# Side-chain swaps in a nanobody against a DUF739 domain-containing protein

Target, a DUF739 domain-containing protein from Eubacteriales (possibly one domain of it): MNKQLLQSYIVKYDGNQKNLAEALGISLSRLNAKMNCYGGAEFTQSEMAFIKARYGLGDEEFNQIFFANLVS

Starting nanobody (VHH): QVQLQESGGGLVQAGGSLRLSCAASGTGYIINLMGWYRQAPGKEREFVATITSGGTAVYADSVKGRFTISRDNAKNTVYLQMNSLKPEDTAVYYCAVTVRRPDDDDDSTDYWGQGTQVTVSS

The two are predicted to dock like this:
């Protein structure tokens, strides 16, 4: 996941991570864990679909955020 | 474990309306997102709508203005009011919920219903 790119959309549309966390119904700490993949934390398909629709992401932008890979 | 019970599907003519319901039950969980997805024959499952526990709804572009999602938190039930139905809305509609345990910062998990058929004839 490209957390910097997601953060840019968070700032643009929600202002801060706390507002996105509130919209998702999770704590700010939980949102941060998912963005950093701590302890195996991940966004579910439903959570990713919510973010896609909330920020009006196209398929390319969505894939760049959630399916960005670091080679090796 | 969460159990989902869907109802309200059926056959309707184009321009008609249907209301889907999905009740979530189970112990030891907090329900965050409740939503609807659909899968037409030979196609991938696609997002329709989801609603937060606070009542904020998001929709796929293809259903905006025609479908309304709502929820009753006391009953853990989500509804999809489908108006101005078109033949392309024909699909199996799946209820999905995102849950977490009330322990601290536990992981989120999606649970899926068995699906209810919606058929819109022209």
């Amino acid at each position: 996941m490209n957390k910097q790119l997601l953060q840019s959309y968070i700032v643009k549309y929600d202002g801060n991570q706390k507002n996105l966390a509130e919209a998702l119904g999770i704590s700010l700490s939980r949102l941060n864990a998912k963005m950093n993949c701590y302890g195996g934390a991940e966004f579910t398909q439903s959570e990713m679909a919510f973010i896609k629709a909330r920020y009006g992401l196209g398929d390319e932008e969505f894939n760049q955020i959630f399916f960005a890979n670091l080679v090796s | 474990q969460v159990q989902l019970q869907e109802s309200g599907g059926g056959l309707v003519q184009a321009g008609g309306s249907l209301r889907l319901s999905c009740a979530a039950s189970g112990t030891g969980y907090i329900i965050n997102l409740m939503g609807w997805y659909r899968q037409a024959p030979g196609k991938e499952r696609e997002f329709v709508a989801t609603i937060t526990s606070g009542g904020t709804a998001v929709y796929a572009d293809s259903v905006k203005g025609r479908f309304t999602i709502s929820r009753d938190n006391a009953k853990n039930t989500v509804y999809l009011q489908m108006n101005s139905l078109k033949p392309e809305d024909t699909a199996v509609y799946y209820c999905a919920v995102t849950v977490r345990r009330p322990d601290d910062d536990d992981d989120s998990t999606d649970y899926w219903g068995q699906g209810t058929q919606v058929t819109v004839s022209s």

Residues are numbered sequentially along each chain, without an antibody numbering scheme. The site had a largely nonpolar helical face, built from target A49, F50 and A53, with R54 at its edge. Beside it lay a polar stretch from T44 to E47, the basic residues R30 and K34, and the turn from A23 to S27. The nanobody covered the helical face with CDR1, CDR2 and framework residues, while its acidic CDR3 reached the polar and basic parts.

All structures and effects described here were computed, with predicted complexes judged at their interface, and none was measured. Each variant was compared with the parent, meaning the best design up to that point.

## Around target E47 and F50

The first variant was S108Y, in CDR3, where the serine hydrogen-bonded to target K34 and E47. The swap was computed to be about neutral. The nanobody took a different pose, in which the tyrosine lay against target N32 and hydrogen-bonded to it, so the tie did not show that a ring would fit the original spot. The serine was kept.

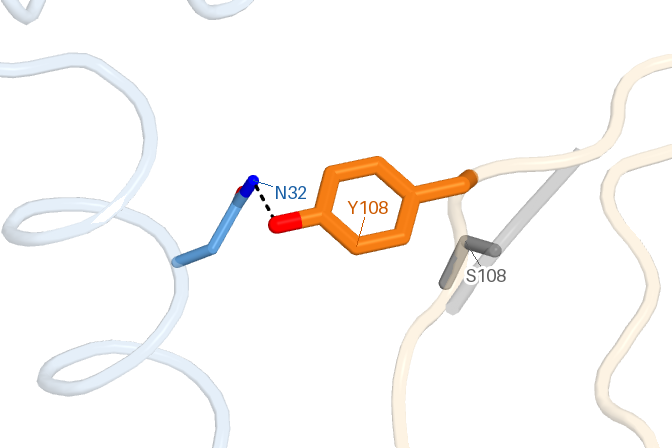
S108Y near target N32, with the old binder overlaid on the new pose, the old side chain in gray, the new one in orange and target residues in blue. Here and below, any dashes link polar atoms that lie close in one sampled model; some don't hold up in repeat predictions, and the text doesn't count them.

T50V altered a CDR2 threonine that rested against target F50. This was computed to be unfavorable, and the complex could not be modelled with confidence. Valine is nearly the same shape as threonine but has no hydroxyl, so that group may have supported the nanobody's local structure. The contacts alone did not explain the result.

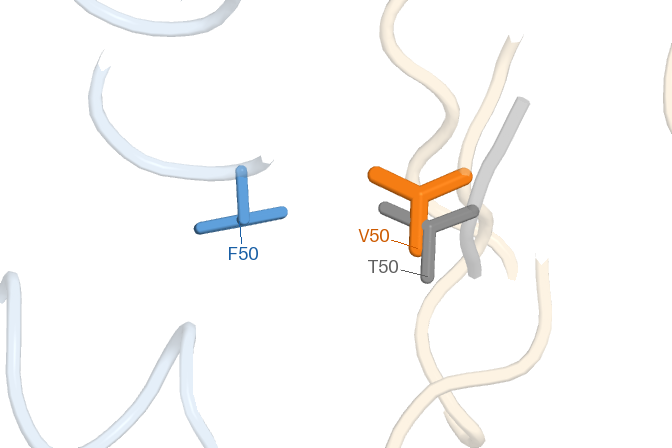
T50V beside target F50.

T98S removed a methyl group from a CDR3 residue in contact with target E47. The computed effect was negligible, and the parent stayed as it was. Serine only grazed target T44, S46 and E47, which suggested that the threonine's packing had contributed little.

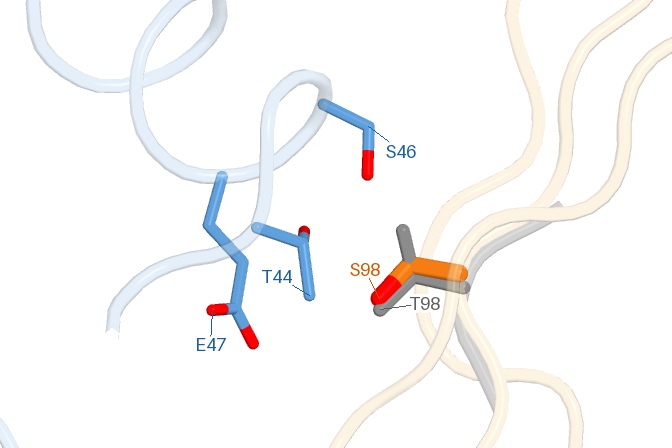
T98S with target T44, S46 and E47.

Next came V58Y+D110Y. In CDR2, V58 sat against target F50, A53 and R54. In CDR3, D110 lay on target T44 and hydrogen-bonded to the T44 and S46 side chains and the Q45 and S46 backbone. The pair was computed to be strongly unfavorable, with no reliable pose. Tyrosine would be a poor substitute for a compact carboxylate accepting these bonds, and it could also have crowded the helix at position 58. Neither swap was tested alone.

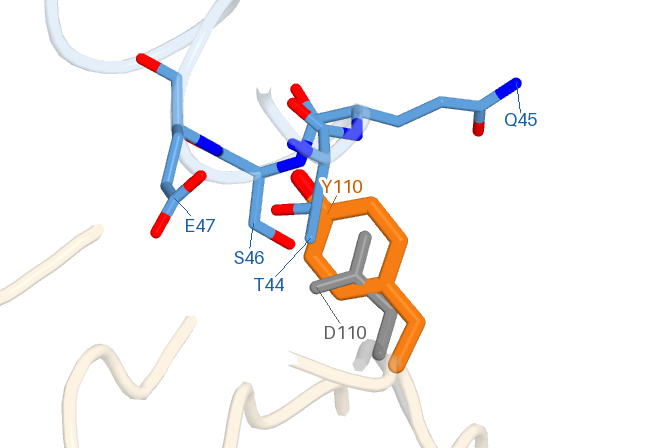
D110Y with target T44, Q45, S46 and E47, the variant overlaid on the parent's pose.

A96K put a long, charged side chain at the base of CDR3, where alanine had only brushed target S46. It was computed to be unfavorable, and the binder's placement became uncertain. There was probably little room for lysine here, or nothing well placed to offset its charge.

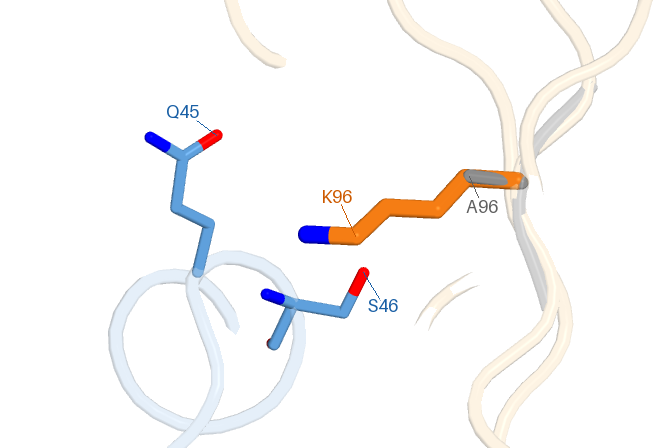
A96K near target Q45 and S46, superimposed on the parent's pose.

## The G25 turn and the helical face

N32H+D106E changed two residues with marginal contacts: binder N32 in CDR1, near target L24, G25 and I26, and D106 in CDR3, near target R30. Together they were computed to be highly unfavorable. No dependable complex emerged, and the effect could not be assigned to either swap. One or both residues may have shaped their loops in ways that the faint contacts did not reveal.

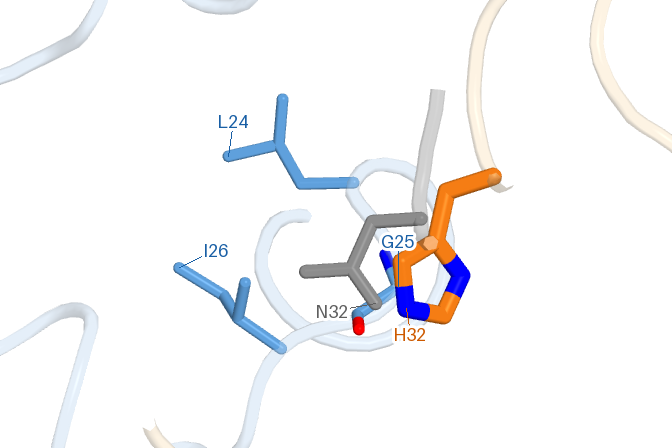
N32H beside target L24, G25 and I26.

In T50I+T52Y, both CDR2 threonines that leaned on target F50 became larger and more hydrophobic. The variant was computed to be very unfavorable and had no trustworthy pose. Added bulk may have held the target's ring away from the nanobody surface. Isoleucine also removed the hydroxyl at position 50, as valine had, although its share of the loss was unknown.

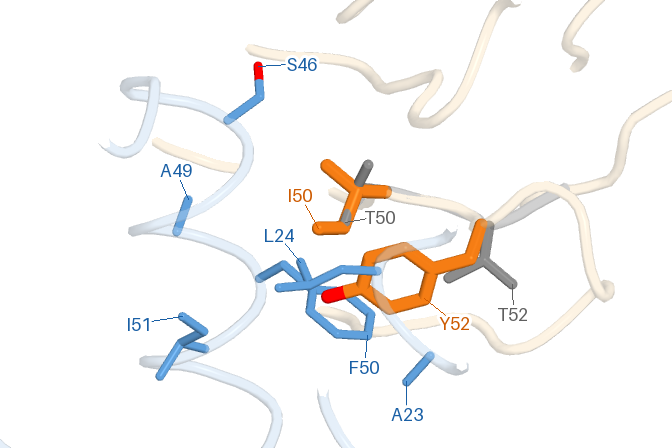
T50I+T52Y with target F50 and its neighbors, placed on the parent's pose.

T56W placed tryptophan at a CDR2 position that had only skimmed target R54. The result was computed to be unfavorable, and the predicted docking was uncertain. Tryptophan can stack against arginine, but its large, rigid ring may not have found a suitable orientation here.

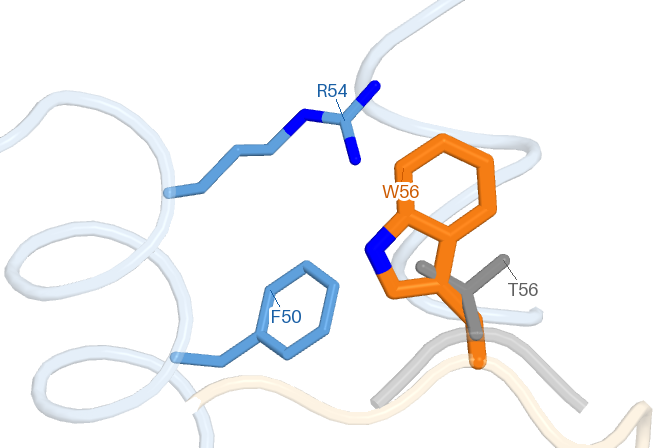
T56W near target F50 and R54.

## Target R30 and the CDR1 contacts

D105T took a charge out of the run of aspartates in CDR3, at a residue that met target R30 through a backbone hydrogen bond. This swap was computed to be favorable, and the variant became the parent. Threonine kept the backbone bond, while binder R100 gained a bond to the backbone of target G25. Binder D104 also gained a hydrogen bond to target S27 and a backbone bond with R30. A small, neutral, polar residue probably eased repulsion within the loop and let its neighbors settle onto the target.

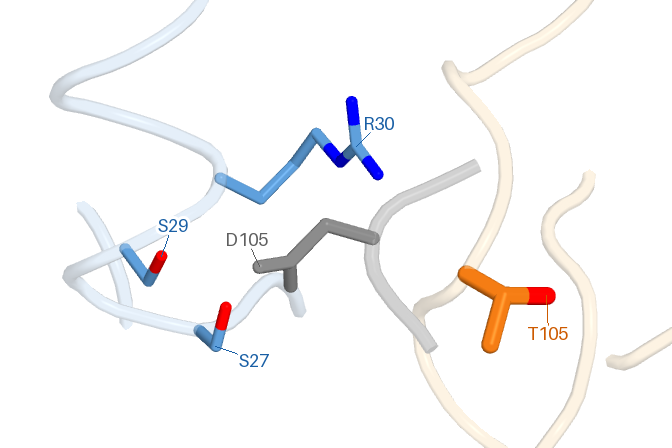
D105T with target S27, S29 and R30.

L33F enlarged the CDR1 leucine that nestled against target S46, E47 and F50. It was computed to be sharply unfavorable, leaving no well-defined complex. Although phenylalanine is also hydrophobic, its flat ring probably did not fit the space filled by the branched leucine.

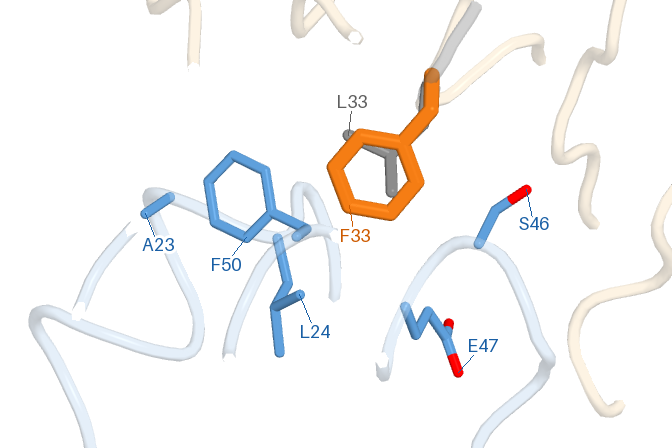
L33F among target A23, L24, S46, E47 and F50.

T105L replaced the new threonine, with its backbone bond to target R30. A large unfavorable effect was computed, and confidence in the pose was lost. Leucine is as uncharged as threonine, so charge removal could not be the whole explanation at this position. The loop seemed to need a small or polar side chain as well.

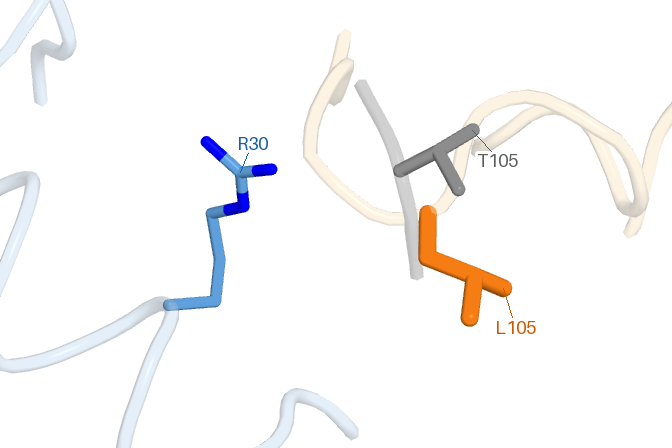
T105L near target R30, overlaid on the parent's pose.

N32M changed a CDR1 asparagine that, in this parent, lay against target G25 and hydrogen-bonded to its backbone. This was computed to be strongly unfavorable, with no convincing docked arrangement. Methionine lacks the amide that suits an exposed backbone at a turn. The earlier histidine variant was consistent with a preference for asparagine, though it had carried a second swap.

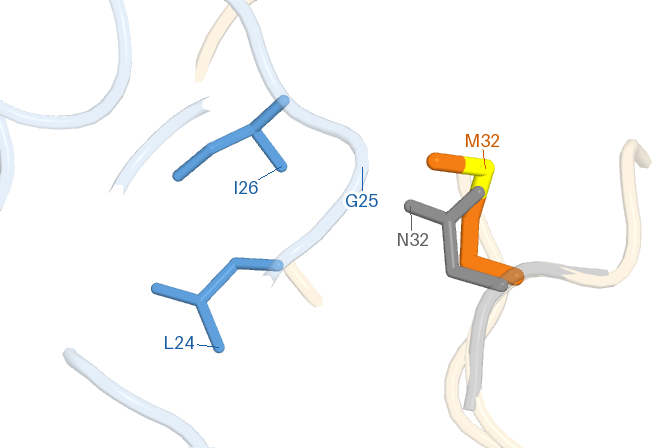
N32M with target L24, G25 and I26, shown on the parent's pose.

## The charged patches and their neighbors

D106R+S108T combined two CDR3 swaps. D106 made only a glancing contact with target R30, and S108 now hydrogen-bonded to target E47 alone. The combination was computed to be strongly favorable, and both swaps were carried forward. R106 formed a backbone hydrogen bond with target R30, and T108 bonded to both target K34 and E47. Arginine may have balanced the loop's negative charge, while threonine's branch may have held the hydroxyl in position. Their separate contributions were not isolated.

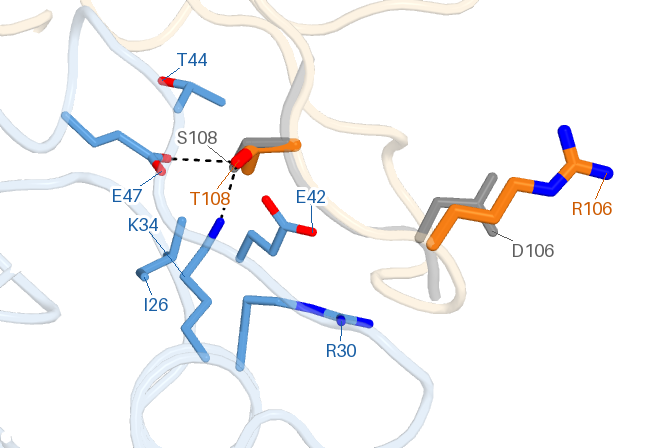
D106R+S108T with target R30, K34, E47 and nearby residues.

T56E introduced an acid into CDR2, where the threonine had no persistent contact with the target. It was computed to be favorable, giving a new parent. The glutamate lay along target F50 and formed a salt bridge with R54. Elsewhere, binder N32 gained packing against target L24, and binder V58 against R54. Unlike tryptophan, glutamate offered a slim, flexible chain ending in a complementary charge, which probably explained the difference.

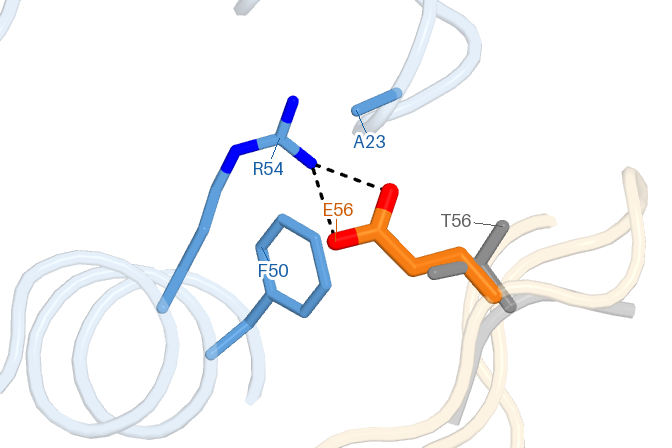
T56E with target A23, F50 and R54.

L33H put a polar ring in place of the leucine touching target S46, E47 and F50. The swap was computed to be highly unfavorable. Histidine hydrogen-bonded to the backbone of target A23 and packed against L24 and F50, but gave up S46 and E47. Binder D110 gained packing with target S46, while binder N32 lost its packing with L24 and binder E56 with F50. The new bond apparently could not make up for the poorer fit of a ring.

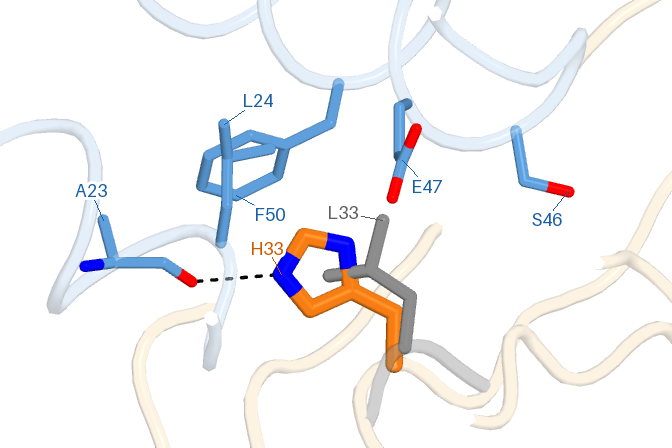
L33H among target A23, L24, S46, E47 and F50.

D107S removed a CDR3 carboxylate that formed salt bridges with target R30 and K34, sat against A41 and bonded to the E42 backbone. The computed effect was large and unfavorable. Serine scarcely reached target R30. Binder T105 picked up a backbone bond with R30 and binder D110 packed against S46, but binder N32 and E56 lost packing and D104 lost its bond to target S27. Unlike the aspartates at 105 and 106, this one directly paired with the basic patch and probably anchored the loop.

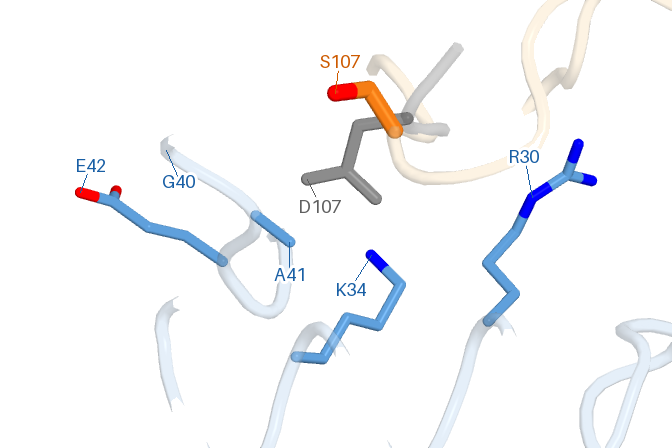
D107S with target R30, K34, G40, A41 and E42.

T108G deleted the side chain that hydrogen-bonded to target K34 and E47. It too was computed to be strongly unfavorable. Glycine kept only faint contact with target K34 and T44. Binder R45 gained a bond to target Q45, but binder N32 and E56 lost packing, and D104 lost its backbone bond with target R30. Losing the hydroxyl and adding flexibility likely loosened CDR3.

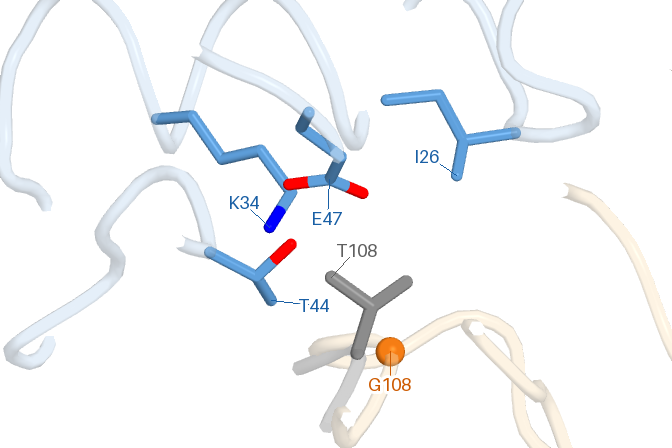
T108G with target I26, K34, T44 and E47.

L33K+D104Y altered both CDR1 and CDR3. L33 was seated against target S46, E47 and F50, while D104 had a hydrogen bond to target S27, plus a salt bridge and backbone bond with R30. This pair was computed to be very unfavorable and yielded no credible pose. Lysine may have buried a charge beside target F50, and tyrosine could not replace the salt bridge. Either could have caused the loss.

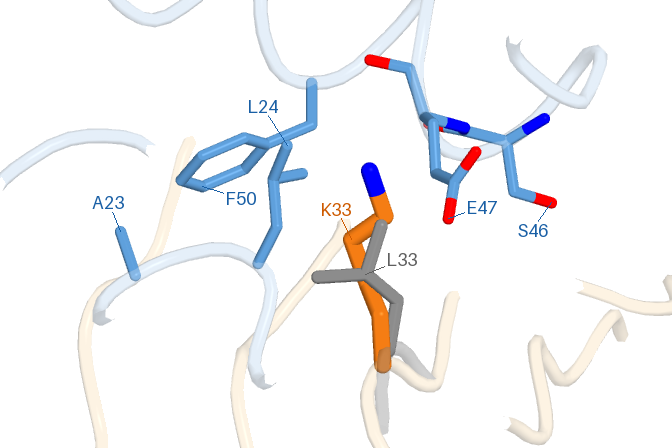
L33K with target A23, L24, S46, E47 and F50, superimposed on the parent's pose.

## What the target wants from a binder

The best design carried T56E+D105T+D106R+S108T. Its predicted interface was confident and, relative to the start, was computed to be strongly favorable.

Final sequence: QVQLQESGGGLVQAGGSLRLSCAASGTGYIINLMGWYRQAPGKEREFVATITSGGEAVYADSVKGRFTISRDNAKNTVYLQMNSLKPEDTAVYYCAVTVRRPDDTRDTTDYWGQGTQVTVSS

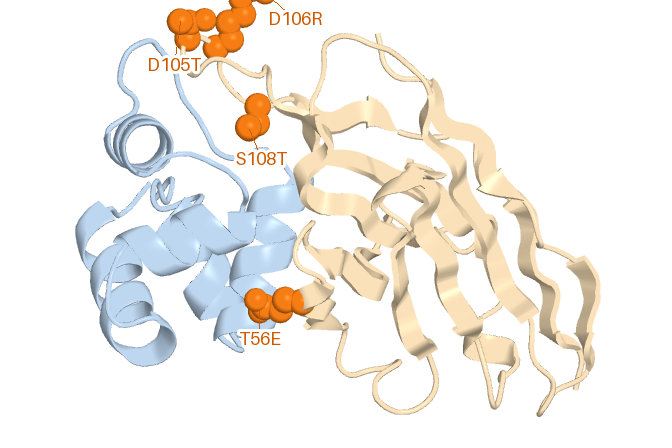
The final complex, with the target in pale blue, the binder in pale orange and side chains that differ from the start as orange spheres.

On the helical face around target F50, the predictions favored modest side chains: leucine at binder position 33, threonine at 50 and 52, and valine at 58. Glutamate at 56 extended this patch to target R54. Framework Y37, F47 and W112 also touched the helix but were never varied.

On the polar side, the predictions favored acids with direct partners: binder D107 at target R30 and K34 and, on evidence from paired swaps, D104 at R30 and D110 at T44 to S46. They also favored a small hydroxyl side chain at 108 for target K34 and E47, and asparagine at 32 for the backbone of the G25 turn. Where CDR3 aspartates lacked a salt bridge, the predictions preferred threonine at 105 and, alongside T108, arginine at 106.

The swaps to avoid, according to the predictions, were rings at 33, tryptophan at 56, lysine at 96, purely nonpolar replacements at 32, 50 or 105, and removal of the polar groups at 107 and 108.